# Side-chain substitutions in a minibinder against a TF-B3 domain

## Target and site

The target was a TF-B3 domain-containing protein from Camelineae, possibly represented here by a single domain. The site combined exposed strands with neighbouring loops and short helices, presenting both aromatic and acidic side chains to an 86-residue minibinder. All structures and binding outcomes described here were computed, not measured.

Target sequence: MVDTELYPDKPFDADSPWNILITLTPSDIGLSNMITFPKEIVENKMLPFLPDNFIGYLDFFDFDTEVVTTLTVKEDADGNFQFHGWSMVLQRKNYKTGDIIGFWSDAYNSRFNFQLLMIA

Starting binder sequence: SRELEKAVRIIAEYLPQADAQYRRARHDRSPEARDFLELYERFSRDARAFLAGGARGPDGLERSRAALKTNSDLQFLFHRFIRSQR

Computed backbone of the complex, before any changes:
């Protein structure tokens, strides 16, 4: 049974703010406690919105639950970003491999807003 | 300044997204669409004025912050509109 209270009924709109799309992998929903963003997305769609004095913590705001979660950022050897603490987000919703989450950079609030856009 | 140059780039990215959202919502008569469309008119006006020359004025940083705040609120209103289409 799909939990329609927390999931959208409609496909995402390419013209909406969700310009960062992440399809969840088994690693993103497993015991790793992190979600990984590819280098190209980070460099083009995240870093330009971060403050110049960024120190490795970012707030993520869930549009569906209206809860902020602060994640710790680590860059891996390939330049991908790993956001640690992701298990706190997983505890609030039933995510599955293949689900698509949209993110966008909210410069005013110095955070990334996100929403589950599509269930597998 | 560096802050203002960054704000110009960011607002220039937000504005086309908001315009696309407007085109989606403009024919809808729901209260959620109306709320979105009202705030869109404010954001569109302020962002266009800022990009057209307001960034170089004495209040450029304050105008940039106001436009960024309006867009943040606007995106949440658009989210509510989309959710209401269930």
């Amino acid at each position: 049974m799909v939990d329609t209270e927390l999931y959208p009924d409609k496909p995402f709109d390419a013209d909406s703010p969700w310009n960062i799309l992440i399809t969840l992998t088994p690693s993103d929903i497993g015991l790793s406690n992190m979600i990984t963003f590819p280098k190209e997305i980070v460099e083009n769609k995240m870093l330009p919105f971060l403050p110049d004095n960024f120190i490795g913590y970012l707030d993520f705001f869930d549009f569906d639950t209206e809860v902020v979660t602060t994640l710790t950022v680590k860059e891996d050897a390939d330049g991908n970003f790993q956001f640690h603490g992701w298990s706190m987000v997983l505890q609030r919703k039933n995510y599955k491999t293949g689900d698509i989450i949209g993110f966008w950079s909210d410069a005013y609030n110095s955070r990334f807003n996100f929403q589950l856009l599509m269930i597998a | 300044s560096r802050e203002l140059e960054k704000a110009v780039r960011i607002i220039a990215e937000y504005l086309p997204q908001a315009d696309a959202q407007y085109r989606r919502a403009r024919h809808d008569r729901s209260p959620e669409a109306r709320d979105f469309l009202e705030l869109y008119e404010r954001f569109s006006r302020d962002a266009r004025a800022f990009l057209a020359g307001g960034a170089r004025g004495p209040d450029g940083l304050e105008r940039s912050r106001a436009a960024l705040k309006t867009n943040s609120d606007l995106q949440f209103l658009f989210h509510r509109f989309i959710r209401s289409q269930r």

Binder helix 1 ran past target Asp52, Phe49 and Asp13, while helix 3 faced target Tyr108, Trp104 and Phe63. Each design carried one substitution in the binder and was compared with the working design, the best obtained up to that point.

## Serine 64 to alanine

Changing serine 64 to alanine in helix 3 left predicted binding about the same. Neither residue made a steady contact with the target, so the hydroxyl had no evident role at the interface. The starting sequence remained the working design.

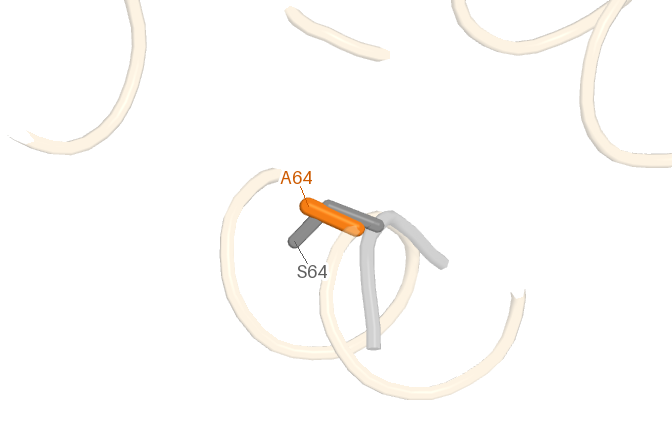
Ser64 to Ala, with no target residue near enough to draw; close-ups show the old side chain in gray, the new in orange and target residues in blue. In every panel, a dashed line is a polar contact in that particular model; the text follows the consensus of the predictions, so the two can differ.

## Lysine 6 to methionine

With lysine 6 changed to methionine in helix 1, the design was expected to be a much weaker binder. Lysine had formed a salt bridge with target Asp52 and a hydrogen bond to the Leu50 backbone. Methionine can supply neither, which probably explains why the variant could not be placed reliably. Lys6 was kept.

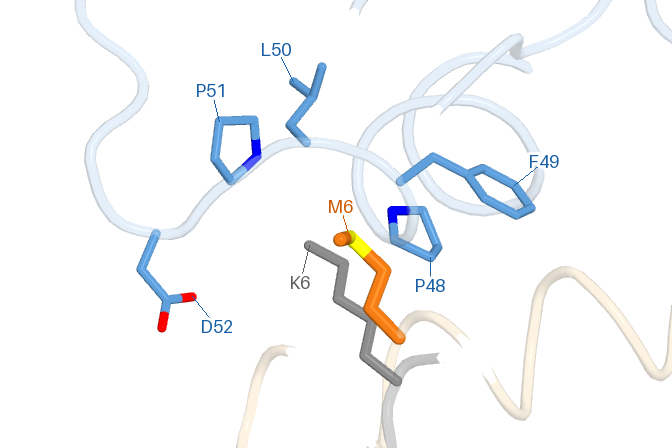
Lys6 to Met, with target Pro48, Phe49, Leu50, Pro51 and Asp52.

## Glutamine 21 to histidine

Substituting histidine for glutamine 21 in helix 1 gave a far weaker predicted binder and was discarded. Glutamine had only grazed target Asp15, Ser16 and Pro17, and the variant had no dependable binding position. A rigid ring may fit poorly beside this loop, although such light contacts did not establish a cause.

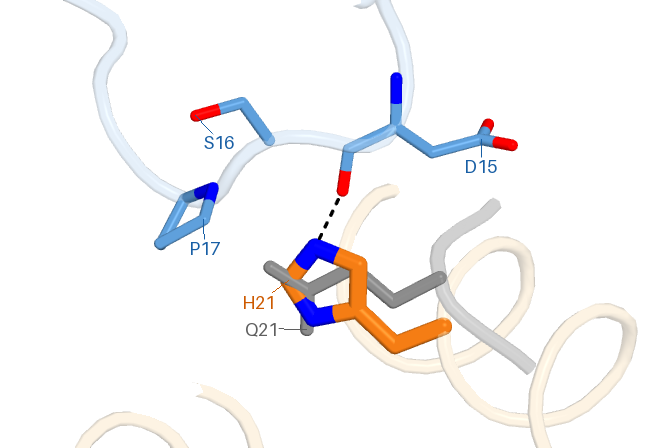
Gln21 to His, with target Asp15, Ser16 and Pro17.

## Lysine 69 to valine

Lysine 69 to valine, in helix 3, was expected to weaken binding greatly. Lysine had rested against target Tyr108, whereas the variant's placement was uncertain. Short, branched valine lacks lysine's reach and charge and is less comfortable in a helix, any of which could have contributed. Lysine stayed.

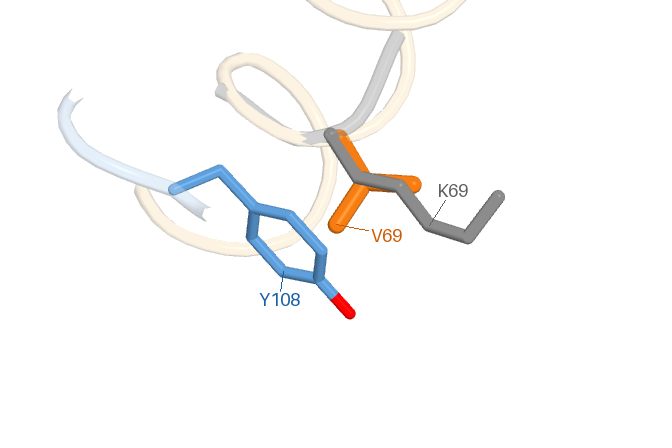
Lys69 to Val, laid onto the earlier design's pose, with target Tyr108.

## Leucine 68 to methionine

Replacing leucine 68 with methionine in helix 3 produced what was expected to be a stronger binder. Both residues packed against target Tyr108, but the flexible, sulfur-containing chain may have fitted the ring better. The gain came despite the loss of a salt bridge between binder Arg24 and target Asp13. This became the working design.

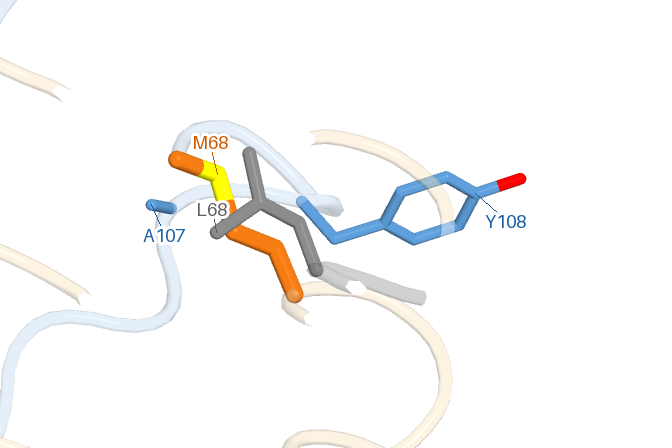
Leu68 to Met, with target Ala107 and Tyr108.

## Phenylalanine 76 to methionine

The design with phenylalanine 76 changed to methionine, also in helix 3, was predicted to be a stronger binder and was carried forward. Phenylalanine had lain against target Phe61 and Phe63, while methionine touched only Phe63. The contacts alone did not explain the gain, though a pliable chain may settle more easily on this aromatic patch.

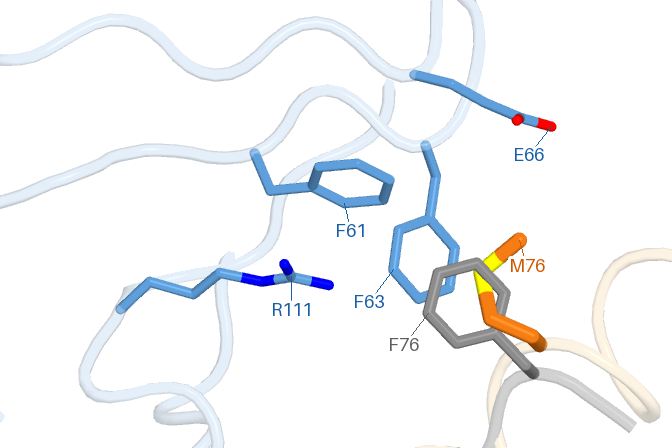
Phe76 to Met, with target Phe61, Phe63, Glu66 and Arg111.

## Asparagine 71 to isoleucine

Predicted binding fell sharply when asparagine 71 in helix 3 became isoleucine. Asparagine had just brushed target Trp104, and no trustworthy complex emerged for the variant. The branched hydrocarbon may have crowded the interface, but this remained conjecture. Asn71 was retained.

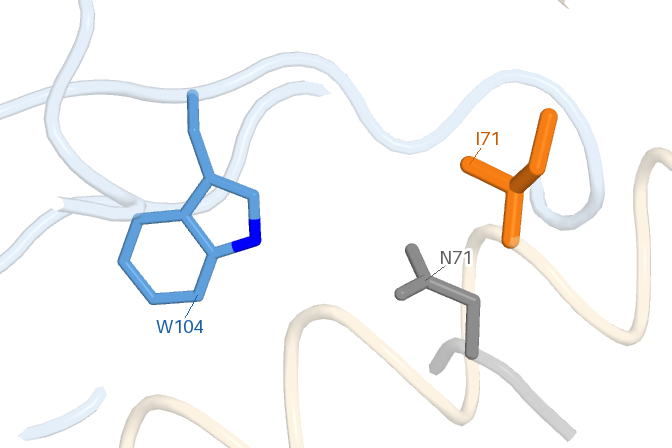
Asn71 to Ile, with target Trp104.

## Arginine 65 to proline

Arginine 65 to proline, in helix 3, was expected to make a much weaker binder and was rejected. Packing against target Tyr108 dwindled to a faint touch, and binder Arg83 lost its salt bridge with target Asp64. Proline is short and lacks a backbone amide hydrogen, so it may have both shortened the reach and disturbed the helix.

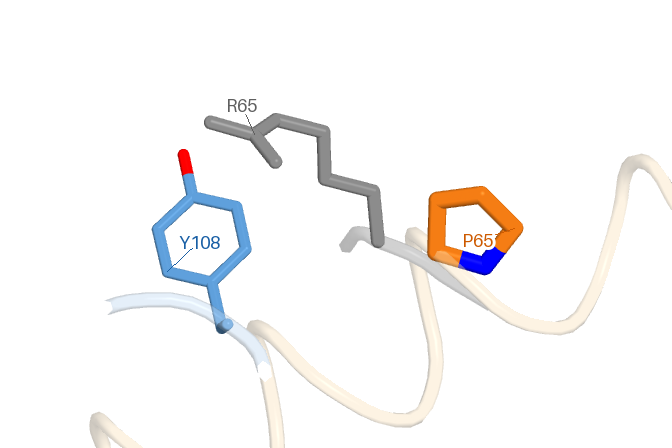
Arg65 to Pro, with target Tyr108.

## Lysine 69 to phenylalanine

Exchanging lysine 69 for phenylalanine gave a far weaker predicted binder. Where lysine had packed against target Tyr108, the aromatic replacement yielded no reliable arrangement of the complex. Together with the valine result, this suggested that hydrophobic bulk could not stand in for a long, charged chain. Lysine was again kept.

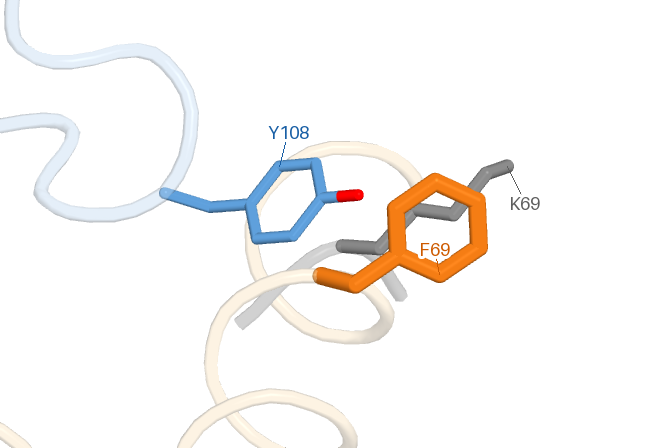
Lys69 to Phe, with target Tyr108.

## Lysine 69 to leucine

With lysine 69 changed to leucine, the design was expected to be a weaker binder and was not adopted. Leucine preserved the contact with target Tyr108, and the penalty was smaller than for valine or phenylalanine. All these replacements removed lysine's charge and unbranched shape, so either feature may have mattered.

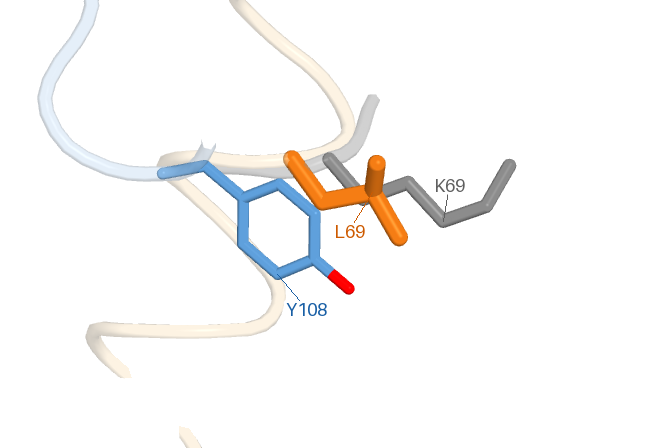
Lys69 to Leu, with target Tyr108.

## Glutamine 17 to arginine

Glutamine 17 to arginine, in helix 1, made little difference to expected binding. Both long polar chains lay against target Ser16 and Pro17. Binder Ala20 gained contact with target Ala14, and binder Gln21 packed against target Asp15 and hydrogen-bonded to its backbone, without evident benefit. The working design was unchanged.

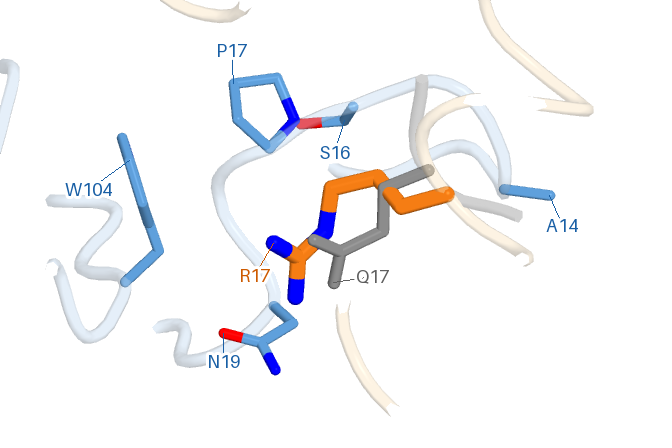
Gln17 to Arg, with target Ala14, Ser16, Pro17, Asn19 and Trp104.

## Arginine 83 to lysine

The design with arginine 83 changed to lysine in helix 3 was expected to bind about as well as the working design. A salt bridge with target Asp64 gave way to packing against target Leu6, and binder Ala20 and Gln21 gained the same contacts as in the preceding design. The bridge thus appeared replaceable, but Arg83 was left in place.

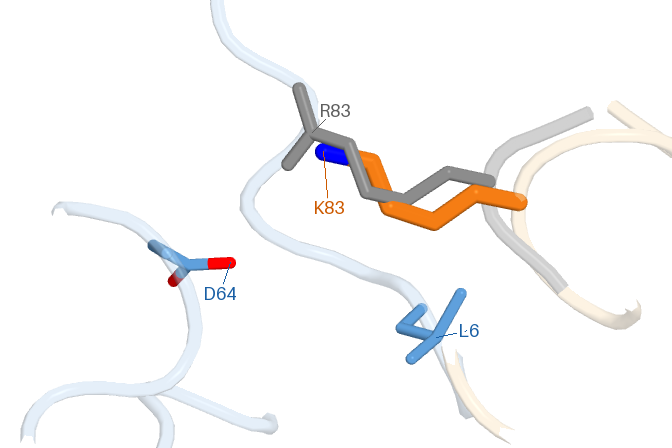
Arg83 to Lys, with target Leu6 and Asp64.

## Arginine 2 to glutamine

A weaker binder was predicted when arginine 2 in helix 1 became glutamine. Arginine had only skimmed target Asp52 in the working design, and glutamine made no lasting contact. Losing positive charge near the aspartate may have outweighed a new hydrogen bond from binder Arg86 to the target Leu6 backbone. Arg2 was kept.

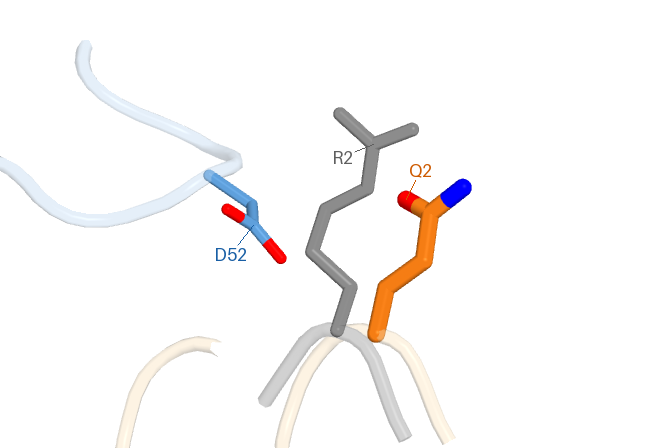
Arg2 to Gln, with target Asp52.

## Isoleucine 10 to phenylalanine

Isoleucine 10 to phenylalanine, in helix 1, was expected to give a much weaker binder and was dropped. Both residues packed against target Phe49 and Ala107, but their neighbours shifted. Binder Glu13 lost contact with Phe49, and binder Tyr14 lost its hydrogen bond to the Ala107 backbone. New contacts from binder Lys6, Tyr14 and Gln17 to target Pro48, Pro17 and Ser16, respectively, did not compensate. The larger ring may have pushed the helix out of position.

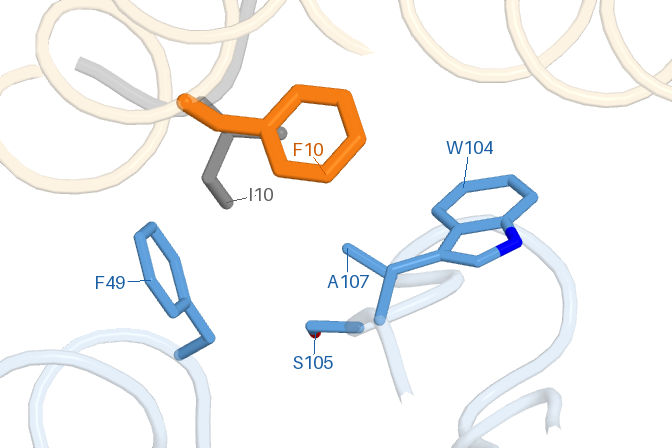
Ile10 to Phe, with target Phe49, Trp104, Ser105 and Ala107.

## Glutamine 21 to methionine

With glutamine 21 changed to methionine, the design was expected to be a stronger binder, and it became the working design. A glancing contact with target Ser16 and Pro17 turned into packing against Pro17 and Trp104. A flexible nonpolar chain probably suited these rings better than glutamine or histidine had. Binder Tyr14 left Trp104, packed against target Ser105 and Ala107, and gained a hydrogen bond to Ser105, while binder Arg9 lost contact with target Pro48.

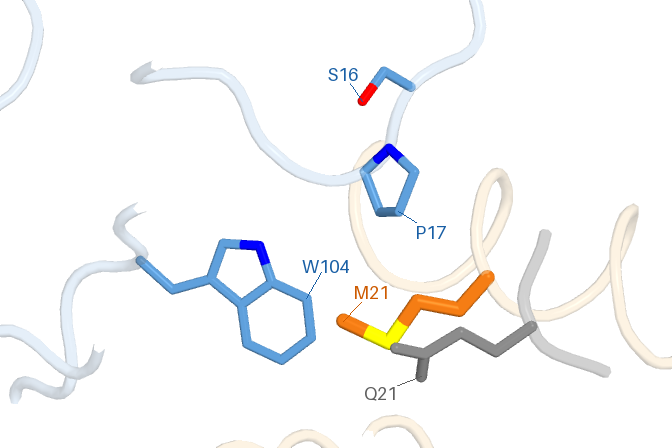
Gln21 to Met, with target Ser16, Pro17 and Trp104.

## Serine 64 to alanine, revisited

In the updated working design, serine 64 to alanine again had no appreciable effect on predicted binding. Neither side chain engaged the target consistently, and serine stayed.

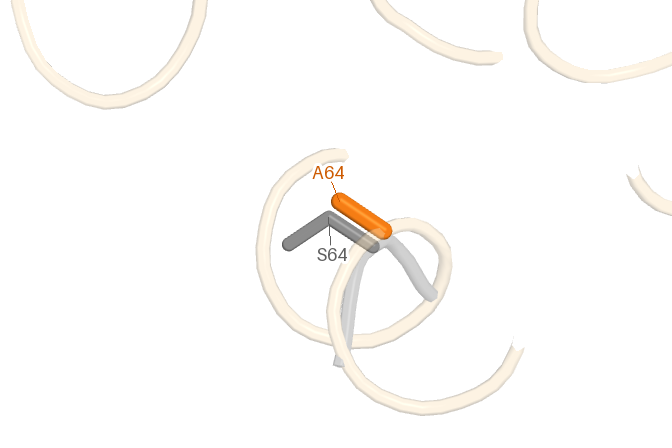
Ser64 to Ala, with no target residue close enough to be drawn.

## Isoleucine 82 to threonine

Changing isoleucine 82 to threonine in helix 3 gave a comparable predicted binder. Isoleucine had packed against target Tyr7, whereas the smaller, polar threonine only lightly touched target Gln115. The Tyr7 contact therefore seemed to contribute little. The substitution was not carried forward.

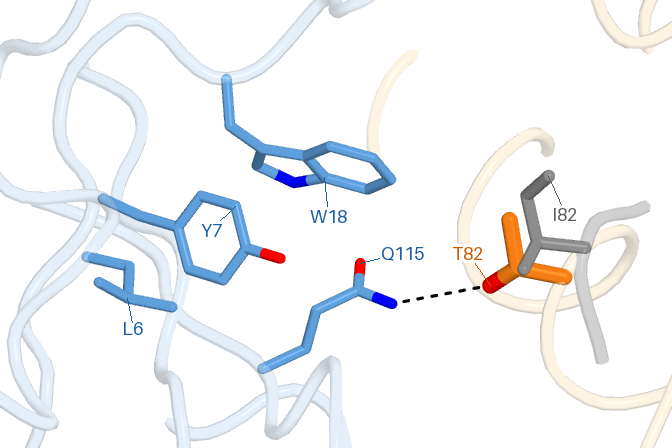
Ile82 to Thr, with target Leu6, Tyr7, Trp18 and Gln115.

## Final design

The best design combined methionines at positions 21, 68 and 76. It was expected to be a far stronger binder than the starting design, and its interface was predicted with confidence.

Final binder sequence: SRELEKAVRIIAEYLPQADAMYRRARHDRSPEARDFLELYERFSRDARAFLAGGARGPDGLERSRAAMKTNSDLQMLFHRFIRSQR

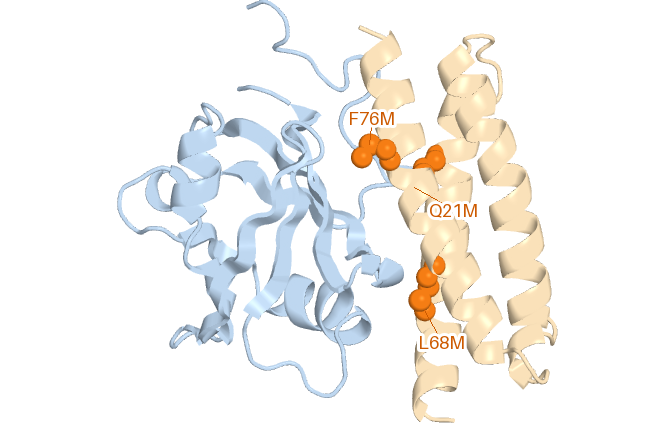
The final complex, with the target in pale blue, the binder in pale orange and side chains differing from the start as orange spheres.

## What the target wants from a binder

The predictions favored flexible nonpolar side chains against the target's exposed rings. In the final model, binder Met21 lay on Pro17 and Trp104, Met68 on Ala107 and Tyr108, and Met76 on Phe61 and Phe63. They also favored long, positively charged residues at binder positions 2 and 6, near target Asp52, and at 65 and 69, beside target Tyr108. Position 10 was best left as a compact hydrophobe against target Phe49 and Ala107.

Binder Tyr14, Ser72, Gln75 and His79 supplied hydrogen bonds across the site, and binder Phe78 packed against target Pro17, Trp18 and Trp104, although these positions were never varied. Binder positions 17, 64, 82 and 83 tolerated the replacements tried.

Added hydrophobicity was not enough by itself. The predictions argued against phenylalanine at binder position 10, histidine at 21, proline at 65, isoleucine at 71, and uncharged replacements at 2, 6 or 69.